Redesigning a minibinder against an Rrf2 family transcriptional regulator

The target was a transcriptional regulator of the Rrf2 family, from a bacterium of the Oscillospiraceae; proteins of this family bind DNA and control transcription. The sequence used may be one domain of the protein.

Target sequence: MKFSAKAKYALKLLVDLAEHQNNGYISLSDISKRQNISKKYLEQIVPMLVKSGILCTNRGNKGGYMLNKPTYSCTVGDVLRATEGELIPVENPQYESDKPVAFVWEEIHNVMETCIDSISVQDIIEHQKNYFDYCI

The binder was a minibinder of 86 residues, and its starting sequence was as follows.

Starting design: SSFLALILLLALGKMVENNAKVLDVAPQQGIELSDSEDREKYRRLRKIMRELRRAQRNPRRPGIQEEVRRLQREVRSVQRELQRAQ

Co-folded model of the target and the binder:
């Protein structure tokens, strides 16, 4: 499995929103400053997240953003599909024929997809709080 | 294999827990837990969780792969319904 920088920063953006939105929309400038991510790069990511229904905006690029669903229902899988499309490792699918090898590949793919859909943005928030100071 | 089936069952269990949490936090969006529809979704999630725990105790039994796929479909069905209900 390969993750792009877009997926990584999308997750950081969503965690930041969850921790700071506090009944309001948050500007990309605020997120950019807190997370040390260029505003220009965030502007590439947020349209994908708005289109997928993960974020909502009040005034497009000039306004702010907030989460459009609870953090418990927003998963790593949702974010990856929004930013990468099909990023599960079956790229340019070389049809394994209907042989047993195809079955094994399908099983591994299913496990990975299910696991990324089991990890919510809320889980990331809780992990960050519990282990950040501990691991440093 | 039974190892992969167990991993799937554990991941599905986490998904069930997340969907139950959605029901718990939804009241700010005008969705009440006392609503008949919400109680039914809780009942479905609880039933699925019991089936997941039963499957986890014997992940090597015949038919486990089909049972895991069925449970996966049920979890995702509830998830889709929760997303539509707002």
């Amino acid at each position: 499995m390969k993750f792009s920088a877009k997926a990584k920063y999308a997750l950081k953006l969503l965690v930041d929103l969850a921790e700071h939105q506090n009944n309001g929309y948050i500007s990309l400038s605020d997120i950019s400053k807190r997370q040390n991510i260029s505003k220009k790069y965030l502007e590439q990511i947020v349209p994908m997240l708005v289109k997928s229904g993960i974020l909502c905006t009040n005034r497009g690029n000039k306004g702010g953003y907030m989460l459009n669903k609870p953090t418990y229902s927003c998963t790593v899988g949702d974010v990856l599909r929004a930013t990468e499309g099909e990023l599960i490792p079956v790229e340019n699918p070389q049809y394994e024929s209907d042989k047993p090898v195809a079955f094994v590949w399908e099983e591994i793919h299913n496990v990975m997809e299910t696991c990324i859909d089991s990890i919510s943005v809320q889980d990331i928030i809780e992990h960050q709080k519990n282990y950040f100071d501990y691991c440093i | 294999s039974s190892f992969l089936a167990l991993i799937l069952l554990l991941a599905l269990g986490k998904m069930v827990e997340n969907n139950a949490k959605v029901l718990d936090v939804a009241p700010q969006q005008g969705i009440e837990l006392s609503d008949s529809e919400d109680r039914e979704k809780y009942r479905r999630l609880r039933k699925i969780m019991r089936e997941l725990r039963r499957a986890q105790r014997n992940p090597r039994r015949p038919g486990i792969q089909e049972e895991v796929r069925r449970l996966q479909r049920e979890v995702r069905s509830v998830q889709r319904e929760l997303q539509r209900a707002q």

The site had two main parts. One was a target helix whose exposed side included Glu107, Asn110, Val111, Thr114, Cys115 and Asp117, with Ser118 and Asp123 close by. The other was a loop containing Pro70, Thr71, Tyr72 and Ser73. The first helix of the binder supplied most of the contacts. Leu4, Leu8, Ala11, Leu12 and Met15 lay along the target helix, while Lys21, Val22 and Val25 reached Tyr72. From the third helix of the binder, Gln72 hydrogen-bonded to Asn110 and Thr114, and Arg76 paired with Asp117. The structures described here, and every effect on binding, came from a structure prediction model and not from a laboratory test. Each design was compared with the best one so far, called the template.

The first design carried p.Val22Ala, on the first helix of the binder. Val22 had touched Tyr72 and Ser73 of the target loop. The binder with p.Val22Ala was predicted to outbind the template by a wide margin, and it became the new template. Ala22 now rested against Pro70. Elsewhere, the side chain of binder Lys14 gained a hydrogen bond to the backbone of Ser118, and that of Gln29 gained hydrogen bonds to Thr71. A smaller residue probably let the helix and loop fit together more closely.

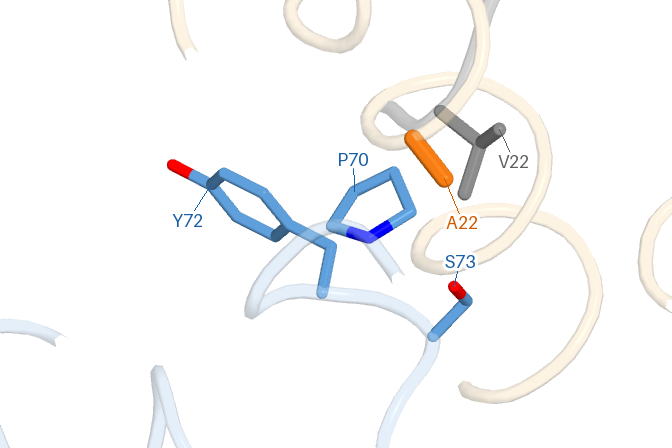
Close-up of p.Val22Ala, with the old side chain in gray, the new one in orange and target residues Pro70, Tyr72 and Ser73 in blue. These views use one predicted model apiece and draw its polar contacts as dashes; the text counts only contacts that most of the models share.

The next mutation was p.Ala11Asn, in the middle of the first helix. Ala11 had lain against Thr114 and Cys115 of the target helix. The thing to know about p.Ala11Asn is that it was predicted to weaken the interaction with the target severely, so the template was kept. The model gave no placement of this design that could be trusted, and hence no new contacts to read. Asparagine is larger and more polar than alanine, which may have suited this close contact poorly.

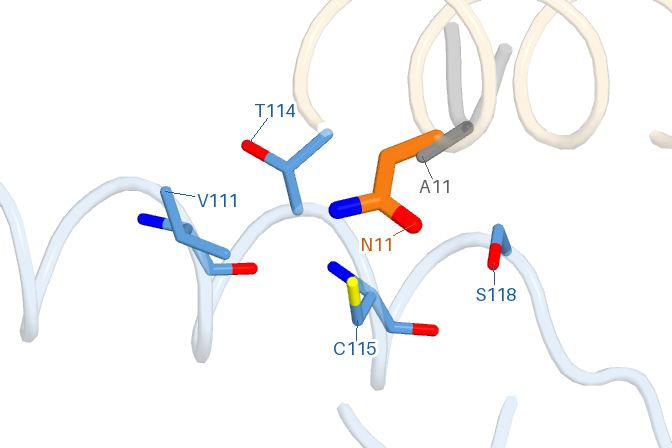
Close-up of p.Ala11Asn, laid onto the pose of the earlier design, near target residues Val111, Thr114, Cys115 and Ser118.

The binder was then altered by p.Leu4Phe, near the start of the first helix. In the template, Leu4 had made only slight contact with Glu107 of the target. The predicted grip on the target was thereby tightened, by a clear margin, and the mutation was carried forward. Phe4 lay against both Glu107 and Val111. Its larger aromatic side chain probably covered more of the target helix than leucine had.

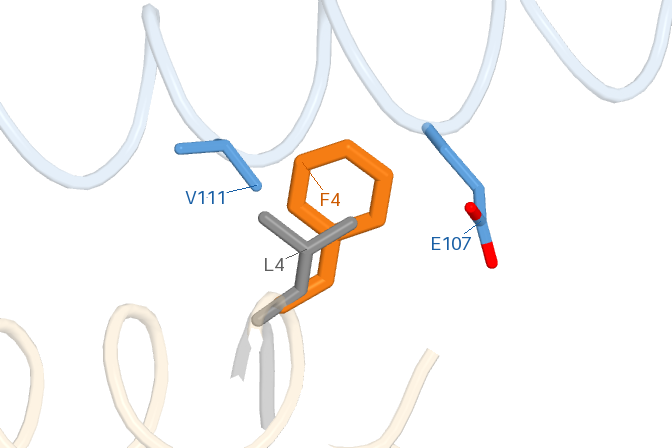
Close-up of p.Leu4Phe, with target residues Glu107 and Val111.

One turn further along, p.Leu8Val changed a residue that had packed against Asn110, Val111 and Thr114 of the target. Against the target, the p.Leu8Val form was predicted to perform about on a par with the template, which was therefore kept. Val8 still met Val111 and Thr114 but no longer Asn110, and binder Arg76 came close to Arg81 of the target, a residue of like charge. Valine is shorter than leucine but still hydrophobic, which may be why so little changed.

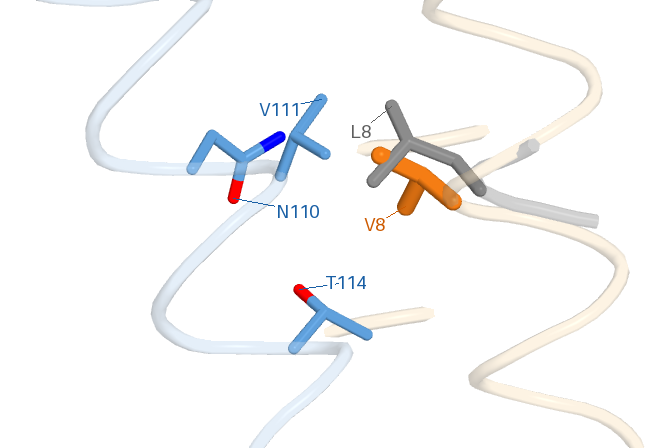
Close-up of p.Leu8Val, with target residues Asn110, Val111 and Thr114.

Position 22 was changed again, by p.Ala22Gln. Ala22 had rested on Pro70 of the target loop. The predicted binding verdict for p.Ala22Gln in the binder was much worsened, and the template stood. No dependable pose emerged, so the fate of the contact with Pro70 could not be read. The likely difficulty was a longer, polar side chain where a small one had fitted.

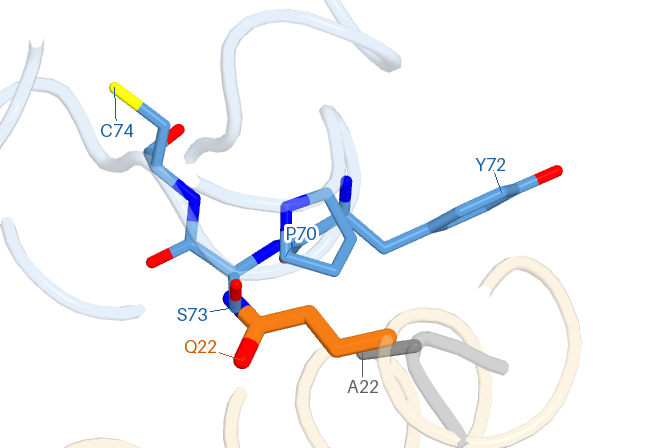
Close-up of p.Ala22Gln, laid onto the pose of the earlier design, near target residues Pro70, Tyr72, Ser73 and Cys74.

The mutation p.Ala11Asn was then tried a second time, now in a template that also held Phe4. Ala11 still touched Thr114 and Cys115 of the target. The binder with p.Ala11Asn was again predicted to fall far below the template, which did not change. Once more the model offered no reliable placement. The added size and polarity remained the simplest explanation, and Phe4 had evidently not offset them.

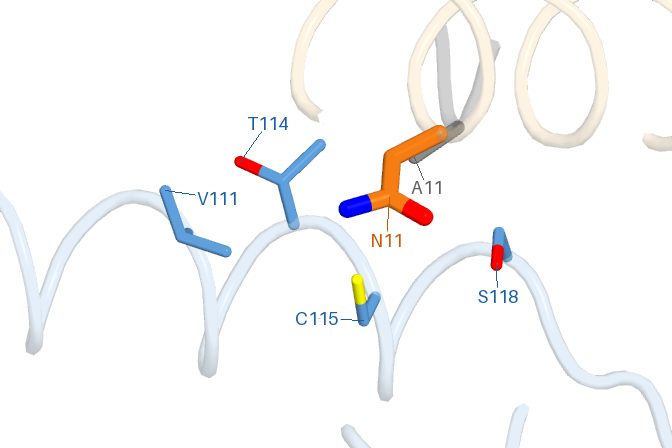
Close-up of p.Ala11Asn in the template with Phe4, laid onto the pose of the earlier design, near target residues Val111, Thr114, Cys115 and Ser118.

Next came p.Met15His, also on the first helix. Met15 had packed against Asp117 and Ser118, towards the end of the target helix. The thing to know about p.Met15His is that it was predicted to weaken the interaction with the target greatly, and it was not kept. The pose was too uncertain to show what His15 touched. Exchanging a flexible, hydrophobic side chain for a polar ring was probably unfavorable here.

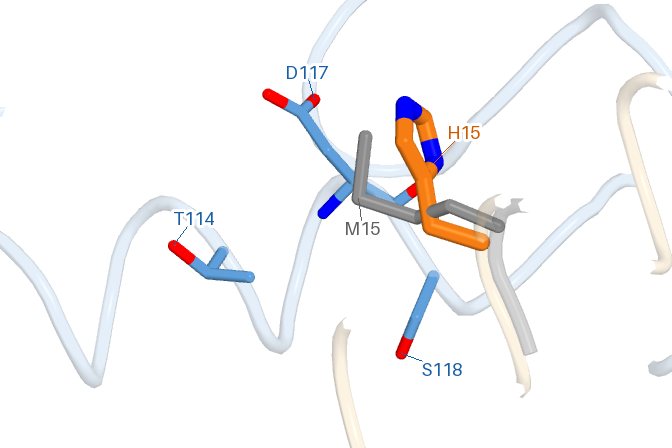
Close-up of p.Met15His, laid onto the pose of the earlier design, near target residues Thr114, Asp117 and Ser118.

The binder was altered by p.Leu8Thr, at the position where valine had been tried. Leu8 had packed against Asn110, Val111 and Thr114 of the target. The predicted grip on the target was thereby loosened, by a clear margin, and the template stayed in place. Thr8 made only faint contact with Val111 and Thr114. The binder also lost the contact of Phe4 with Glu107, the hydrogen bond of Gln72 to Asn110 and the packing of Arg76 on Asp117. Threonine is close to valine in size, so its polarity was the likelier cause.

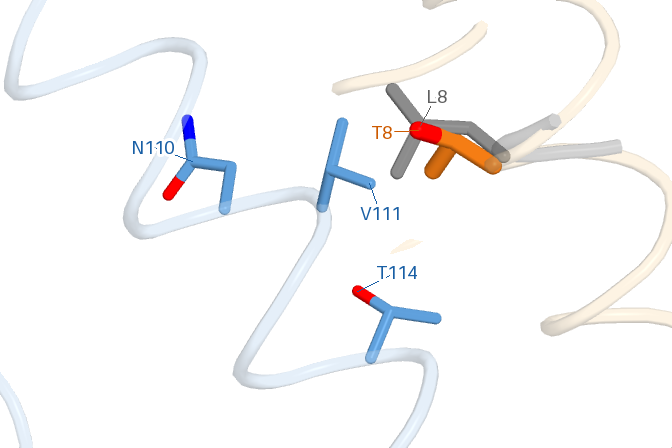
Close-up of p.Leu8Thr, with target residues Asn110, Val111 and Thr114.

The mutation p.Ile31Lys lay in the binder loop after the first helix. Ile31 had touched Asn68, Lys69 and Pro70 of the target. Against the target, the p.Ile31Lys form was predicted to perform worse than the template, which was retained. Lys31 kept no lasting contact with the target, and the hydrogen bonds of Gln29 to Thr71 were lost as well. A positive charge near Lys69 of the target was probably unwelcome.

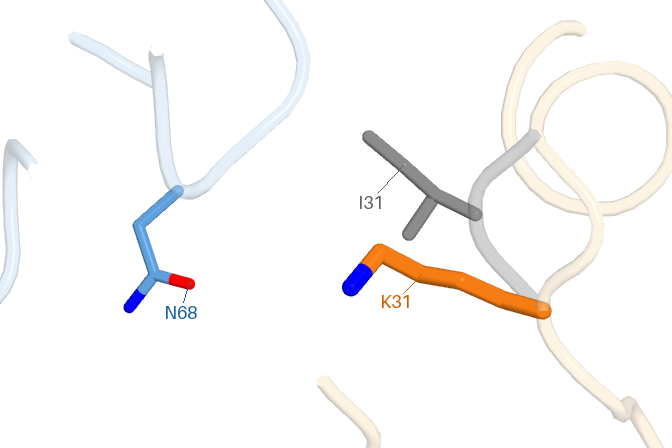
Close-up of p.Ile31Lys, with the old binder laid onto the new pose, near target residue Asn68.

Position 4 was revisited with p.Phe4Glu. Phe4 had packed against Glu107 and Val111 of the target helix. The predicted binding verdict for p.Phe4Glu in the binder was much worsened, so phenylalanine was kept. The model did not settle on a convincing pose. Glutamate would have brought a negative charge towards Glu107, which is also negative, and repulsion between them is a plausible reason.

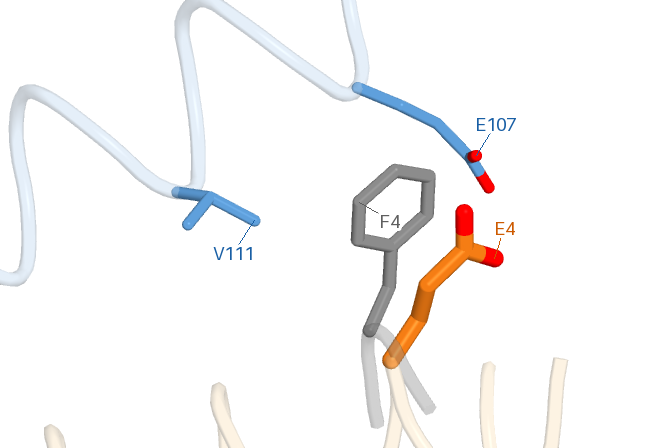
Close-up of p.Phe4Glu, laid onto the pose of the earlier design, near target residues Glu107 and Val111.

On the third helix of the binder, p.Arg76Tyr replaced a residue that had packed against Asp117 of the target and formed a salt bridge with it. The binder with p.Arg76Tyr was predicted to outbind the template by a clear margin, and it became the new template. Tyr76 still packed against Asp117 and made a hydrogen bond to it. Tyrosine could thus keep a polar link without the charge, though the contacts alone do not show why it did better.

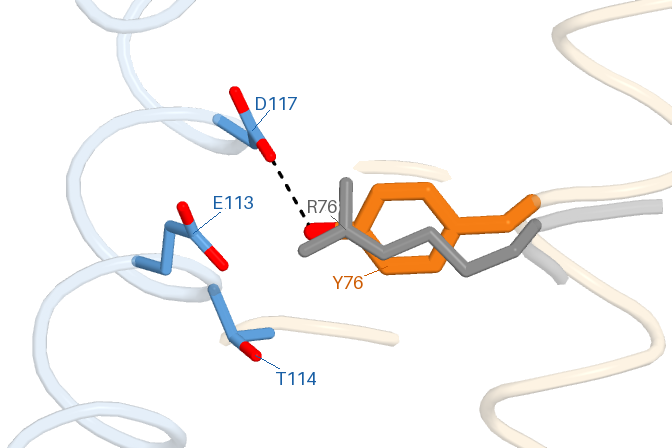
Close-up of p.Arg76Tyr, with target residues Glu113, Thr114 and Asp117.

The next design carried p.Ala22Leu, where Ala22 had rested on Pro70 of the target. The thing to know about p.Ala22Leu is that it was predicted to weaken the interaction with the target, by a clear margin, and the template was kept. Leu22 still touched Pro70, but the hydrogen bonds of Gln29 to Thr71 and the contact of Ile31 with Lys69 were gone. The extra bulk probably disturbed the neighboring contacts with the loop.

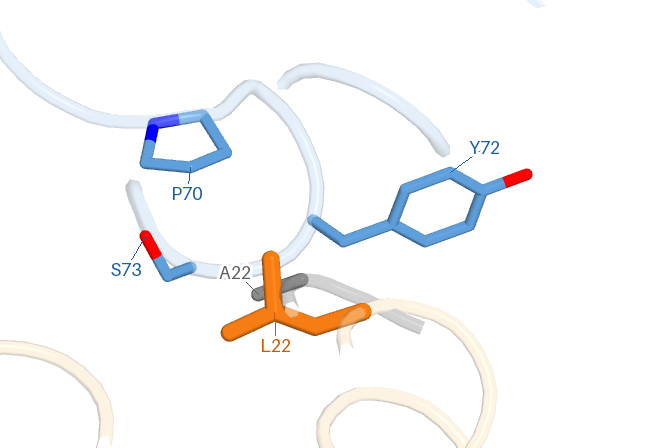
Close-up of p.Ala22Leu, with target residues Pro70, Tyr72 and Ser73.

The binder was altered by p.Gln72Glu, on its third helix. Gln72 had hydrogen-bonded to Asn110 and Thr114 of the target. The predicted grip on the target was thereby loosened severely, and glutamine was retained. No trustworthy pose was obtained. The two side chains are almost the same size, so the added negative charge was the likely cause, on a target helix that already carried Glu107, Glu113 and Asp117.

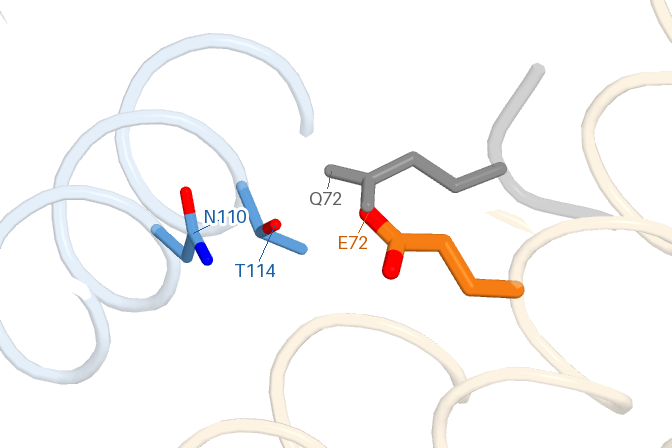
Close-up of p.Gln72Glu, with target residues Asn110 and Thr114.

Position 22 was then given a charged residue by p.Ala22Lys. Ala22 had again been in contact with Pro70 of the target. Against the target, the p.Ala22Lys form was predicted to perform far worse than the template, which stayed as it was. The model could not place the design with confidence. A long, charged side chain probably fitted poorly where alanine had lain against proline.

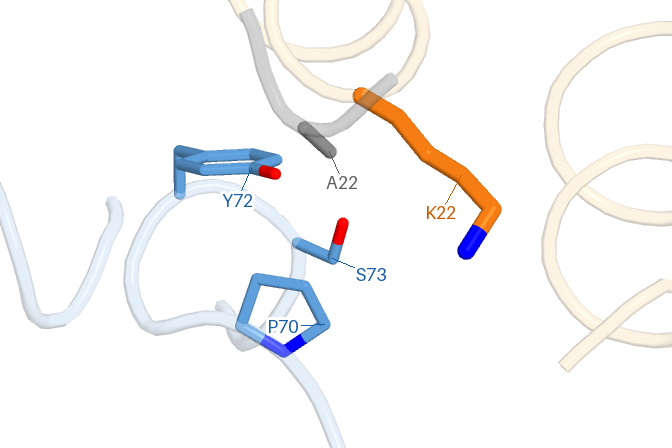
Close-up of p.Ala22Lys, with target residues Pro70, Tyr72 and Ser73.

The mutation p.Met15Val shortened the residue that had packed against Asp117 and Ser118 of the target. The predicted binding verdict for p.Met15Val in the binder was much worsened, and methionine was kept. Val15 still touched both target residues, while Tyr76 no longer packed against Asp117. Valine is hydrophobic but shorter than methionine, and may have filled the space less well. The listed contacts explain only part of so large a drop.

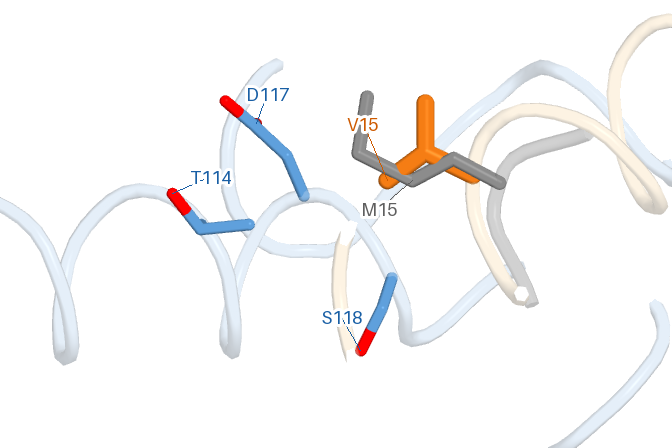
Close-up of p.Met15Val, with target residues Thr114, Asp117 and Ser118.

The design after that carried p.Asn19Gln, on the first helix, at a residue with no lasting contact with the target. The binder with p.Asn19Gln was predicted to outbind the template by a clear margin, and the mutation was carried forward. Gln19 did not contact the target either. Elsewhere, Gln29 packed against Thr71, the side chain of Gln79 hydrogen-bonded to the backbone of Ser73, and the backbone of Leu82 hydrogen-bonded to Ser73. The effect was therefore indirect, and the contacts do not reveal how it arose.

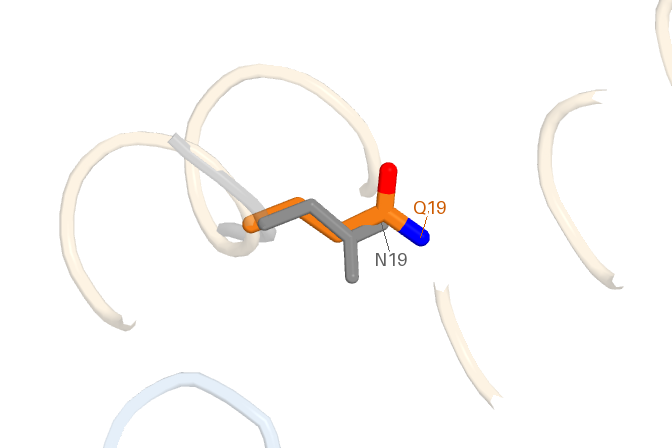
Close-up of p.Asn19Gln, where no target residue is close enough to be drawn.

Position 15 was changed to an aromatic residue by p.Met15Tyr. Met15 had packed against Asp117 and Ser118 of the target. The thing to know about p.Met15Tyr is that it was predicted to weaken the interaction with the target greatly, and the template was kept. Tyr15 touched only Asp117. The hydrogen bonds of Asn18 to the backbone of Ser118 and of Tyr76 to Asp117 were lost, as was the contact of Leu33 with Pro70. The bulky, rigid ring probably displaced its neighbors.

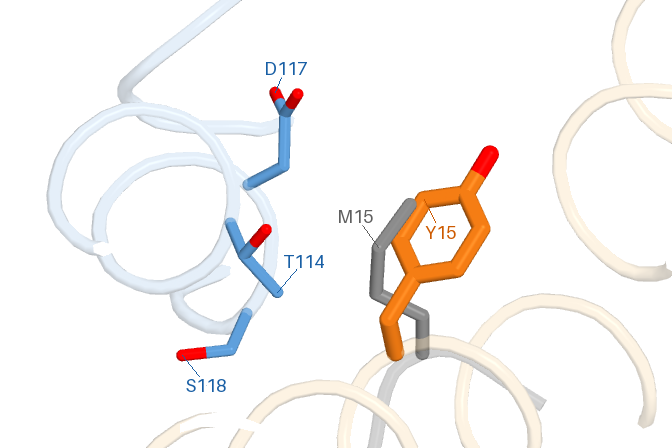
Close-up of p.Met15Tyr, with target residues Thr114, Asp117 and Ser118.

The binder was altered by p.Phe4Asn, where Phe4 had packed against Glu107 and Val111 of the target. The predicted grip on the target was thereby loosened severely, and phenylalanine stayed. Asn4 made a hydrogen bond to Glu107 but lost Val111. Ile31 gained contact with Asn68, whereas Leu82 lost its contacts with Ser73, and Arg84 its backbone hydrogen bond with Asn68. One polar link probably did not make up for the lost aromatic surface.

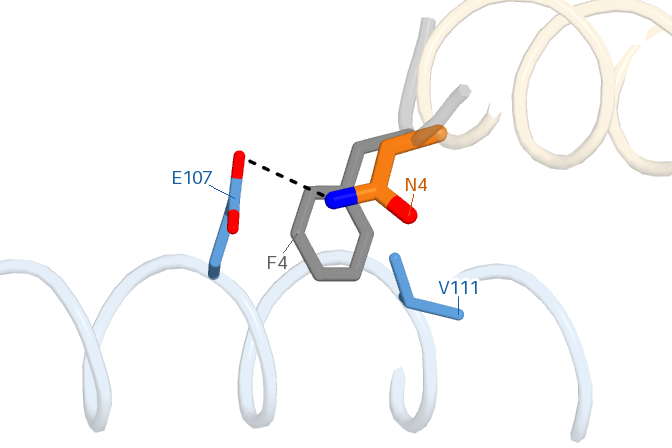
Close-up of p.Phe4Asn, with target residues Glu107 and Val111.

The mutation p.Leu12Tyr changed a first-helix residue that had packed against Thr114 of the target. Against the target, the p.Leu12Tyr form was predicted to perform far worse than the template, which was kept. Tyr12 still touched Thr114, Val25 gained contact with Pro70, and Gln83 gained a hydrogen bond to Asp78 of the target. In exchange, Ala11 lost Cys115, and the hydrogen bonds of Lys14 and Gln29 to the backbones of Ser118 and Thr71 disappeared. The larger ring probably pushed the helix out of its earlier fit.

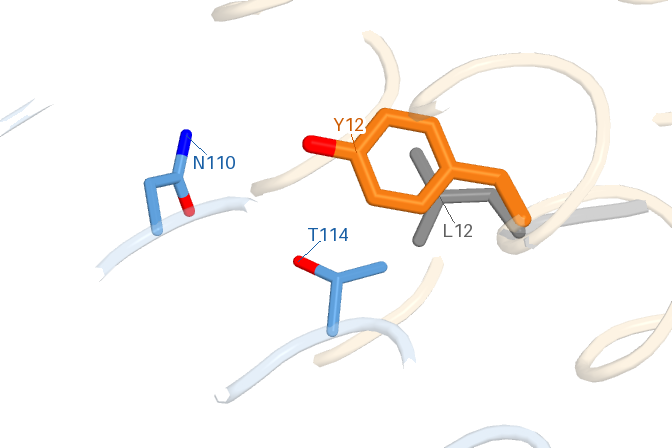
Close-up of p.Leu12Tyr, with target residues Asn110 and Thr114.

The best design overall was thus the one carrying p.Leu4Phe + p.Asn19Gln + p.Val22Ala + p.Arg76Tyr. It was predicted to bind far better than the starting design, and the model was confident of its interface.

Final design: SSFFALILLLALGKMVENQAKALDVAPQQGIELSDSEDREKYRRLRKIMRELRRAQRNPRRPGIQEEVRRLQREVYSVQRELQRAQ

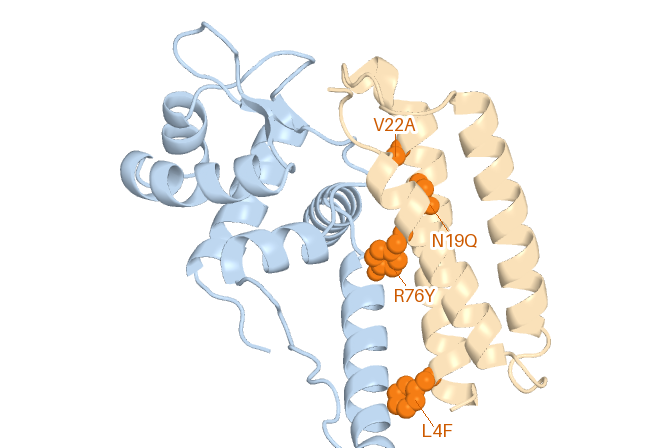
The whole final complex, with the target in pale blue, the binder in pale orange and the side chains that differ from the start as orange spheres.

Taken together, the predictions favored a binder whose first helix lay closely along the target helix and reached the loop from Pro70 to Ser73. Position 4 called for a large aromatic side chain against Glu107 and Val111; glutamate and asparagine there were both predicted to be much worse. Position 8 accepted leucine or valine, but not the polar threonine. At position 11 the small alanine was favored over asparagine in two templates, and at position 12 leucine was favored over tyrosine. Position 15 was demanding: methionine was preferred to histidine, valine and tyrosine, so neither hydrophobicity nor size alone was enough.

Near the loop, position 22 favored alanine over valine, leucine, glutamine and lysine, which suggests that a small residue was needed beside Pro70. Position 31 favored isoleucine over lysine close to Lys69 of the target. On the third helix, position 72 favored a neutral glutamine able to hydrogen-bond with Asn110 and Thr114, and position 76 favored tyrosine over arginine beside Asp117. The gain from glutamine at position 19 remained unexplained, and it is a reminder that residues away from the interface can matter. The predictions advised against negative charge facing the acidic target helix, against bulk where the helices met closely, and against polar replacements for the hydrophobic residues of the first helix. Whether any of these designs binds the real protein is unknown.